# Nanobody mutations against an Aquabacterium SRPBCC family protein

The target is an SRPBCC family protein from Aquabacterium.

Target sequence: MHITVETTIAAPIEAVWQAWTTPADIVQWNAASADWHTTRAEVDLRVGGAFSSRMEARDGSMGFDFAGTYTQVVPHALLVADFGGRSLRVAFLNSPAGVTVRETFEAETMHSEEEQRAGWQAILDNFARHVLRQQGA

Starting nanobody, numbered sequentially along the chain: QVQLVESGGGLVQPGGSLRLSCVDSRSSLVRILHNWYRQAPGKERELVAALNMFGQPNYADSVKGRFTISRDNAKNTVYLQMRDLKPEDTAVYYCNLIYLDPRVGNPWGQGTQVTVSS

Co-folded model of the target and the binder:
């Protein structure tokens, strides 16, 4: 079973791609709520390359890693990855309204579909805000 | 305020097993992170197991291979299955849940005592 979340960002594809793939940007946006932040990110942007983010509560009480390996990299268009034996596909779609970033991930059984969708969408929404801030919006 | 109820603790001999449960009675909340902590007398609370929003478990080195975190979504219950228990696992065990809505807060339950002794 797969779940899809998306957002459309009024920004150039180059800016959207850079913000998604650059560790300095990832640490700014990769959190589901204001109480969390990513303290470290690494990206080896190639097929077989690894990515990781260290996600922590801002009070320092807890943290975890989100990590995976790219299986496809098409600049400005597509990222496909394996994370813990599950698939992740991130498409970057140009349209008159801007760039649509569409994430499709294999669902897990520990959370409801609603919980998973809400959490992934929250991070994606934070990404969109970050890109827009960089554009001077 | 959200109320968490831990249960399943008790007295067990070394090598024994226990399964802890944590129930969140509020069904309308979106939970994105589930944690089990423990606190031995005179020590700081330490994370022993976590289930992150991506469905991935993480464990402290001291319990890796012996403890398993899981969840039953229908019951809003998080479990900590503990196997091969050792005297150093003696502690009060607490669950802690993180919600998507930060206004809900990150409550602690009252805890459940696990005592491992011969």
């Amino acid at each position: 079973m797969h779940i899809t979340v998306e957002t459309t960002i009024a920004a150039p594809i180059e800016a959207v791609w850079q913000a998604w793939t650059t560790p300095a940007d990832i640490v700014q946006w990769n959190a589901a709520s204001a109480d969390w932040h990513t303290t470290r990110a690494e990206v080896d942007l190639r097929v077989g390359g690894a990515f990781s983010s260290r996600m922590e509560a801002r009070d320092g009480s807890m943290g975890f890693d989100f990590a995976g390996t790219y299986t496809q990299v098409v600049p400005h268009a597509l990222l496909v990855a394996d994370f813990g034996g599950r698939s992740l596909r991130v498409a970057f779609l140009n349209s008159p309204a801007g760039v649509t970033v569409r994430e499709t991930f294999e669902a897990e059984t520990m959370h409801s579909e609603e919980e998973q969708r809400a959490g992934w969408q929250a991070i994606l929404d934070n990404f969109a805000r970050h890109v827009l801030r960089q554009q001077g919006a | 305020q959200v109320q968490l109820v831990e249960s399943g603790g008790g007295l067990v001999q070394p090598g024994g097993s226990l399964r802890l449960s944590c129930v969140d009675s509020r069904s309308s909340l979106v939970r994105i992170l589930h944690n089990w902590y423990r606190q031995a007398p005179g020590k700081e609370r330490e994370l022993v197991a976590a289930l992150n929003m991506f469905g991935q478990p993480n464990y402290a080195d001291s319990v890796k291979g012996r403890f398993t975190i899981s969840r039953d979504n229908a019951k809003n219950t998080v479990y900590l299955q503990m196997r091969d228990l050792k005297p150093e696992d003696t502690a009060v065990y607490y669950c802690n849940l993180i919600y998507l809505d930060p206004r809900v807060g990150n409550p602690w339950g009252q805890g459940t005592q696990v005592t491992v002794s011969s």

All structures and binding changes here come from computer predictions, and none is measured.

## Position 31 and the CDR2 loop

With R31→K in CDR1, the binder is predicted to bind better. R31 makes a salt bridge and a backbone hydrogen bond with the target's E115, whereas K31 only grazes E115 and H111. Elsewhere, binder I32 replaces M53 against target A32, M53 reaches target W120, Q56 hydrogen-bonds to the backbone of target D65, and F54 loses target F64. Lysine keeps the positive charge, and the benefit may come from neighbouring residues resettling. This variant becomes the baseline.

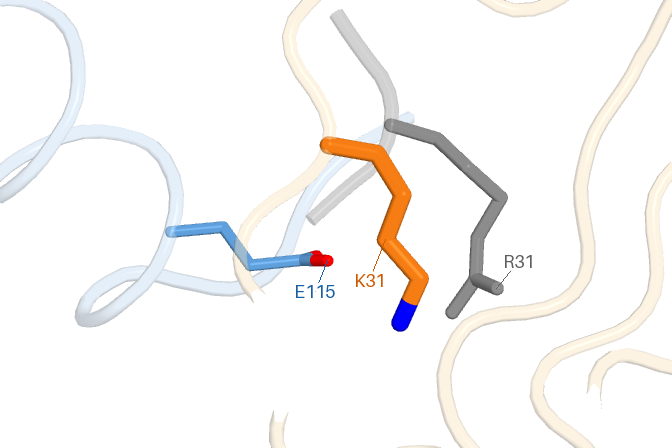
R31→K beside target E115, with the old side chain in gray, the new one in orange and the target in blue. Each close-up shows one of several predicted models, with close polar atoms joined by dashes; the text counts only contacts that most of the models share.

Relative to the baseline, L51→Q makes the nanobody a far poorer predicted binder. L51, in CDR2, rests against the target's M110 and H111, while the glutamine variant has no reliable placement on the target. A polar amide is probably a poor partner for the greasy methionine side chain. L51 stays.

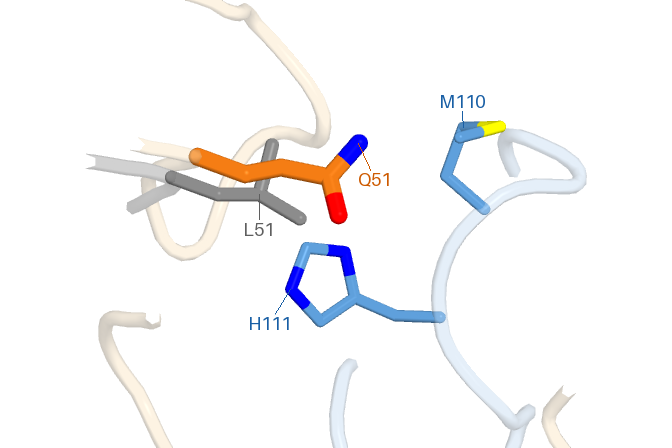
L51→Q with target M110 and H111.

Think of N52→Y as a large downgrade to predicted binding. N52 lies against the target's F64, and with tyrosine the model cannot settle on a complex. Aromatic rings often pair well, but this site may lack room for another one. The mutation is dropped.

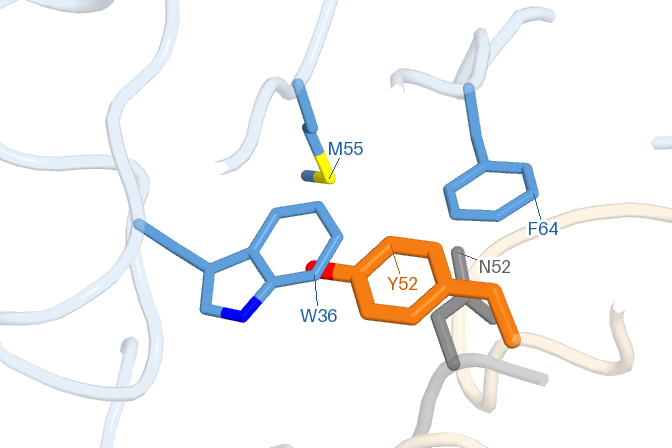
N52→Y with target W36, M55 and F64.

Together, G55→T and Q56→V make the modelled interaction much weaker. G55 skims the target's E108, M110 and H111, and Q56 hydrogen-bonds to the backbone of target D65. The variant has no dependable binding pose. Threonine could crowd a turn suited to glycine, and valine has no polar side chain to offer, but their effects cannot be separated. Neither is kept.

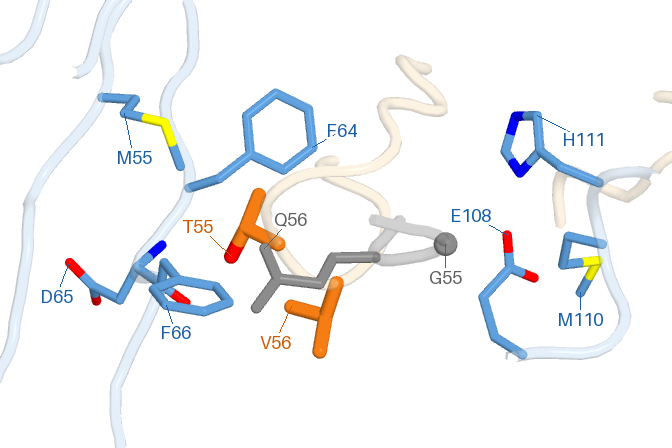
G55→T and Q56→V laid onto the earlier design's pose, with target residues including D65, E108, M110 and H111.

K31→N is expected to weaken binding sharply. K31 has only glancing contact with the target's H111 and E115, yet with asparagine the predicted arrangement becomes uncertain. Direct contacts explain little here. Both arginine and lysine support a complex, so a long, positive side chain near the acidic E115 may matter. K31 remains.

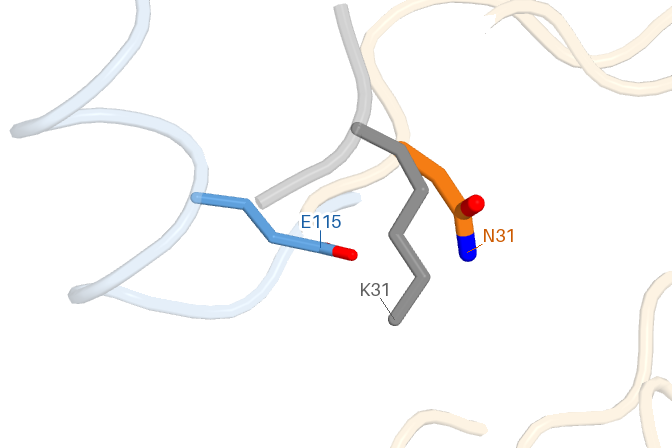
K31→N beside target E115.

## CDR2 and the target's aromatic residues

With A50→W and F54→A, the binder ends up binding far worse in the prediction. A50 touches the target's F64. F54 nestles among target M55, F66, W120 and I123, and its backbone hydrogen-bonds to target R86. No convincing complex emerges for the variant. Alanine would leave the hydrophobic pocket largely empty, and tryptophan might crowd F64, so either could be responsible. The baseline is unchanged.

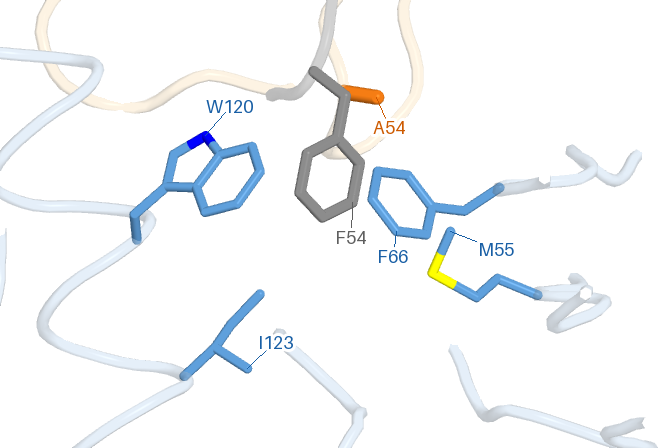
F54→A laid onto the earlier design's pose, with target M55, F66, W120 and I123.

Compared with the baseline, N52→M yields a much poorer binder in the model. The asparagine sits against target F64, and methionine leaves the docking unresolved. Since flexible methionine fares as badly as rigid tyrosine, the position seems to need a compact side chain, or perhaps asparagine's ability to shape a loop through hydrogen bonds. N52 is retained.

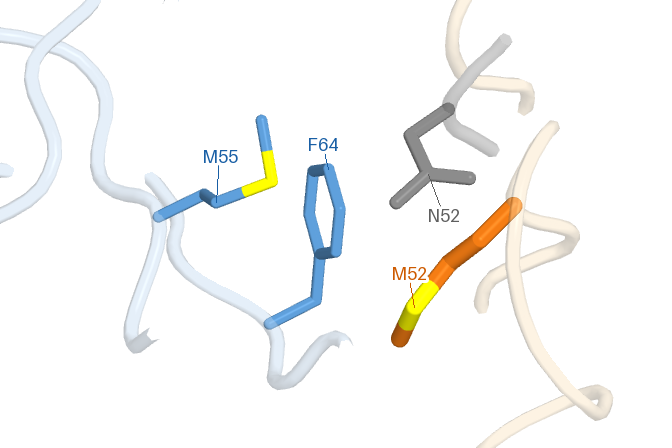
N52→M with target M55 and F64.

F54→R counts as a major downgrade to computed binding. Phenylalanine fills the space lined by target M55, F66, W120 and I123, whereas the arginine variant finds no trustworthy pose. Burying a positive charge among these nonpolar residues, close to the target's own R86, is likely to be costly. F54 stays.

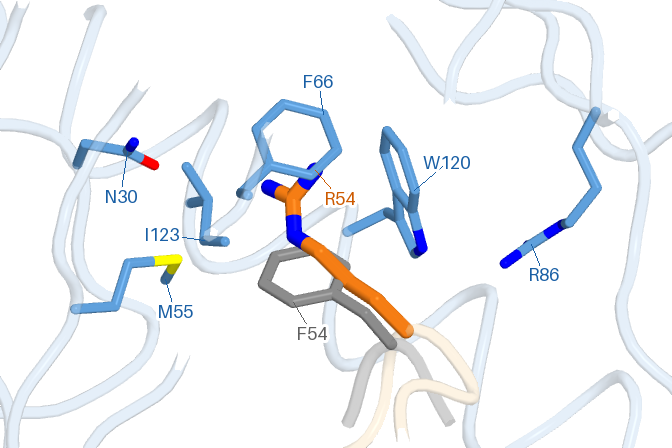
F54→R with target N30, M55, F66, R86, W120 and I123.

## CDR1, CDR3 and the flank of CDR2

Against the baseline, I32→N makes the predicted interaction far weaker. Binder I32 leans on the target's A32 and S33. In the variant, the nanobody sits differently and N32 holds no consistent contact with the target. A nonpolar side chain here may help CDR1 keep its shape and position. The mutation is discarded.

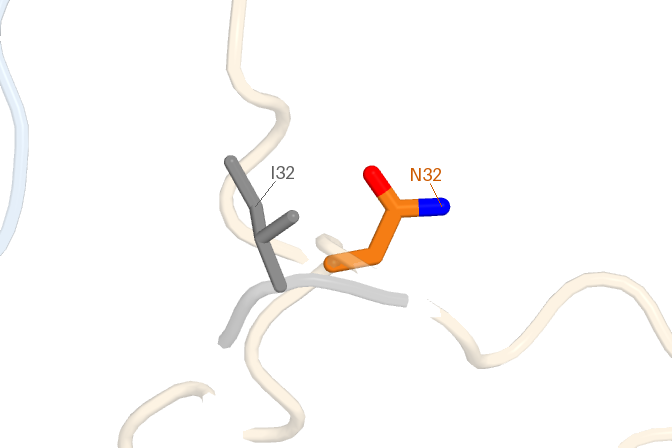
I32→N with the old binder laid onto the new pose, and no target residue near enough to draw.

The pair K31→R and L100→N is expected to weaken binding greatly. K31 brushes target H111 and E115, while L100 in CDR3 covers the target's helical A118 and A122. The variant cannot be placed with confidence. Because it restores R31, it differs from the starting design only at position 100, which points to the loss of leucine's nonpolar cover as the likelier cause. Neither mutation carries forward.

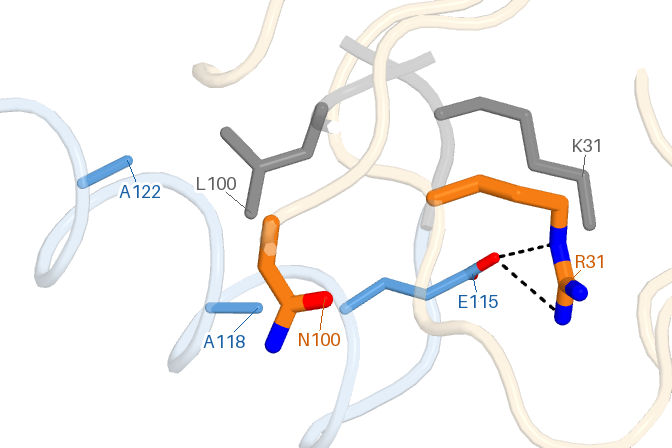
K31→R and L100→N with target E115, A118 and A122.

As for Y59→T, the binder is predicted to bind about as well as before. Both side chains only graze the target's M62, so this CDR2 position appears peripheral. In the framework, R71 gains a hydrogen bond to the backbone of target M110, while N73 loses its bonds to the backbones of M110 and H111. With no clear gain, the baseline keeps Y59.

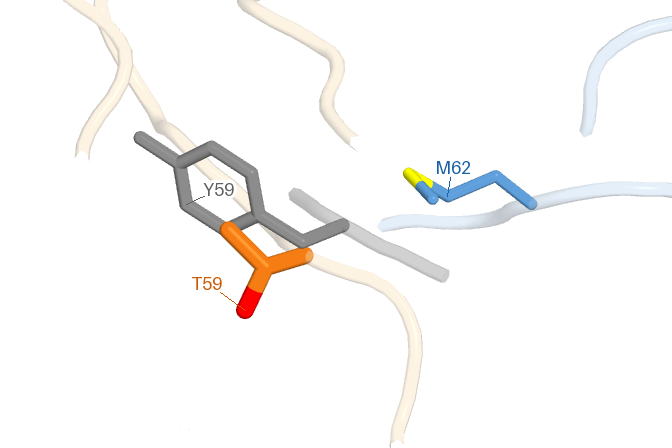
Y59→T beside target M62.

Relative to the baseline, L33→F with I98→H makes a better predicted binder. Binder F33 lies against target W36 and F64 as leucine does, but offers them an aromatic face. In CDR3, I98 only skims target S33 and D35, whereas H98 both presses against W36 and hydrogen-bonds to it.

Nearby contacts shift as well. Binder N35 takes over target M62 from L47, M53 trades target W120 for A32 as I32 lets go of that alanine, and F54 regains target F64. Fuller engagement of W36 plausibly explains the gain, though neither mutation is tested alone. Both enter the baseline.

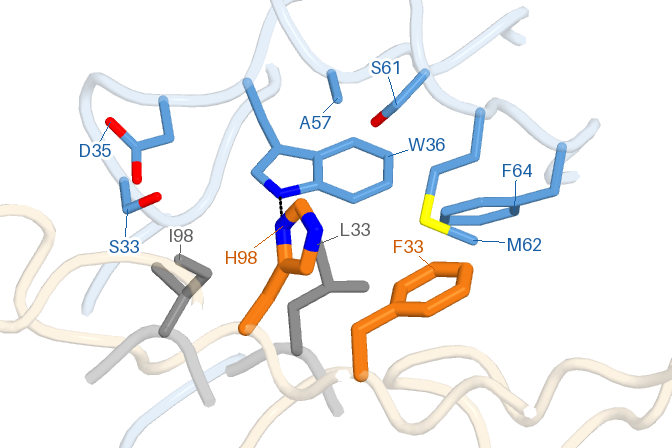
L33→F and I98→H with target residues including S33, D35, W36, M62 and F64.

## Positions 32, 54 and 55

Treat F54→L as a steep downgrade to modelled binding. F54 now contacts target M55, F64, F66 and W120 and keeps its backbone hydrogen bond to R86, while L54 makes no lasting contact. Hydrophobicity alone seems insufficient, and the pocket probably needs the size and flatness of the ring. The baseline keeps F54.

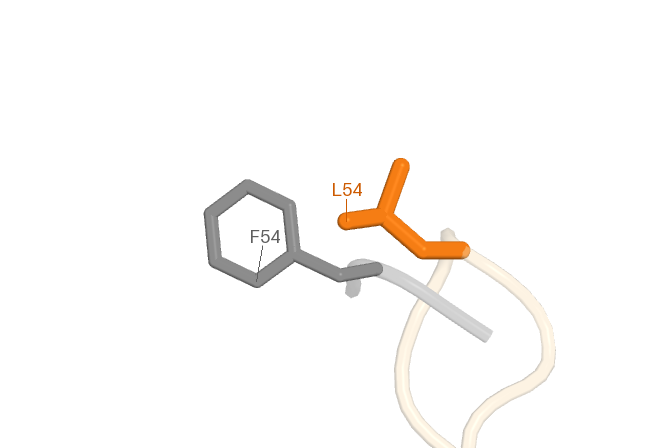
F54→L with the old binder laid onto the new pose, and no target residue within drawing range.

I32→L makes the computed interaction stronger than the baseline's. By now binder I32 only brushes target A32 and H111, whereas L32 forms a backbone hydrogen bond to H111. Unlike asparagine, leucine preserves the nonpolar character, and branching farther from the main chain may let the backbone approach more comfortably. L32 joins the baseline.

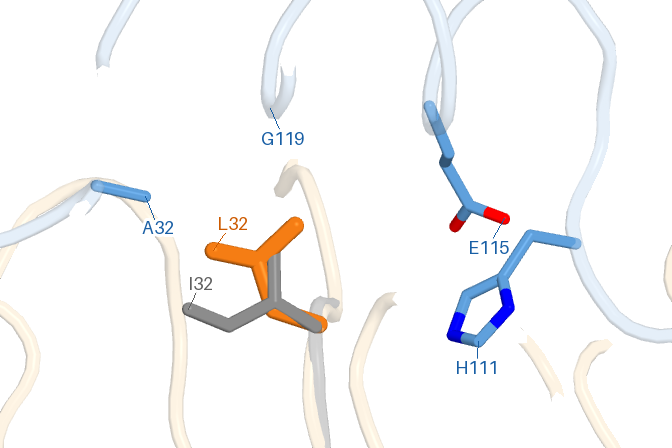
I32→L with target A32, H111, E115 and G119.

Combining F54→L and G55→L is expected to weaken binding severely. The variant removes the ring from the pocket at target F66 and W120, adds bulk where glycine skims target E108, M110 and H111, and has no credible pose. F54→L alone is already very damaging on the previous baseline, so this says little about G55→L. Both are dropped.

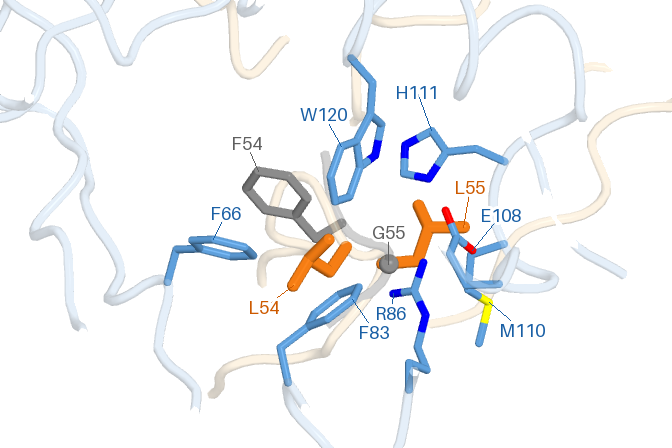
F54→L and G55→L laid onto the earlier design's pose, with target residues including F66, R86, E108, M110, H111 and W120.

## What the target favors

The best design carries R31→K, I32→L, L33→F and I98→H. It is predicted to bind far better than the starting nanobody, with a confidently modelled interface.

Final sequence: QVQLVESGGGLVQPGGSLRLSCVDSRSSLVKLFHNWYRQAPGKERELVAALNMFGQPNYADSVKGRFTISRDNAKNTVYLQMRDLKPEDTAVYYCNLHYLDPRVGNPWGQGTQVTVSS

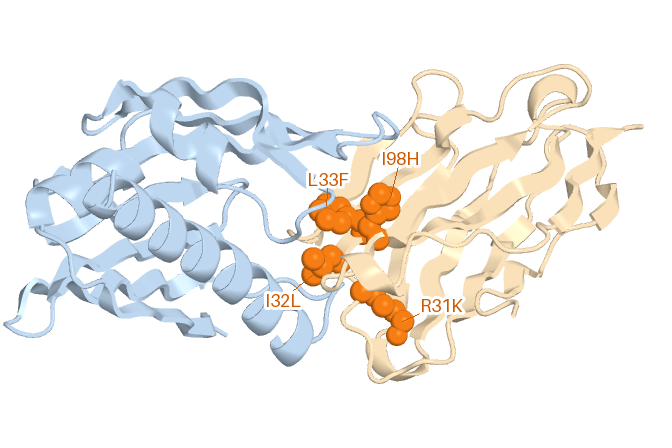
The final complex, with the target in pale blue, the binder in pale orange and the side chains that differ from the start as orange spheres.

The predictions favor a CDR2 with phenylalanine at 54 in the pocket of target M55, F64, F66 and W120, nonpolar L51 against target M110 and H111, and compact N52 beside target F64. Binder M53 adds packing on target A32, G119 and I123. Framework R71 and N73 engage the target's T109–S112 loop, and R71 also forms a salt bridge with target E115, although these positions and M53 are never mutated.

In CDR1 and CDR3, the predictions favor lysine at 31, leucine at 32, the F33 and H98 pair around target W36, and nonpolar L100 over target A118. Position 59 tolerates a smaller side chain. They disfavor shrinking or charging position 54, enlarging 52, and placing a polar amide at 31, 32, 51 or probably 100. A50, G55 and Q56 are changed only in paired mutations, so keeping them is the cautious choice.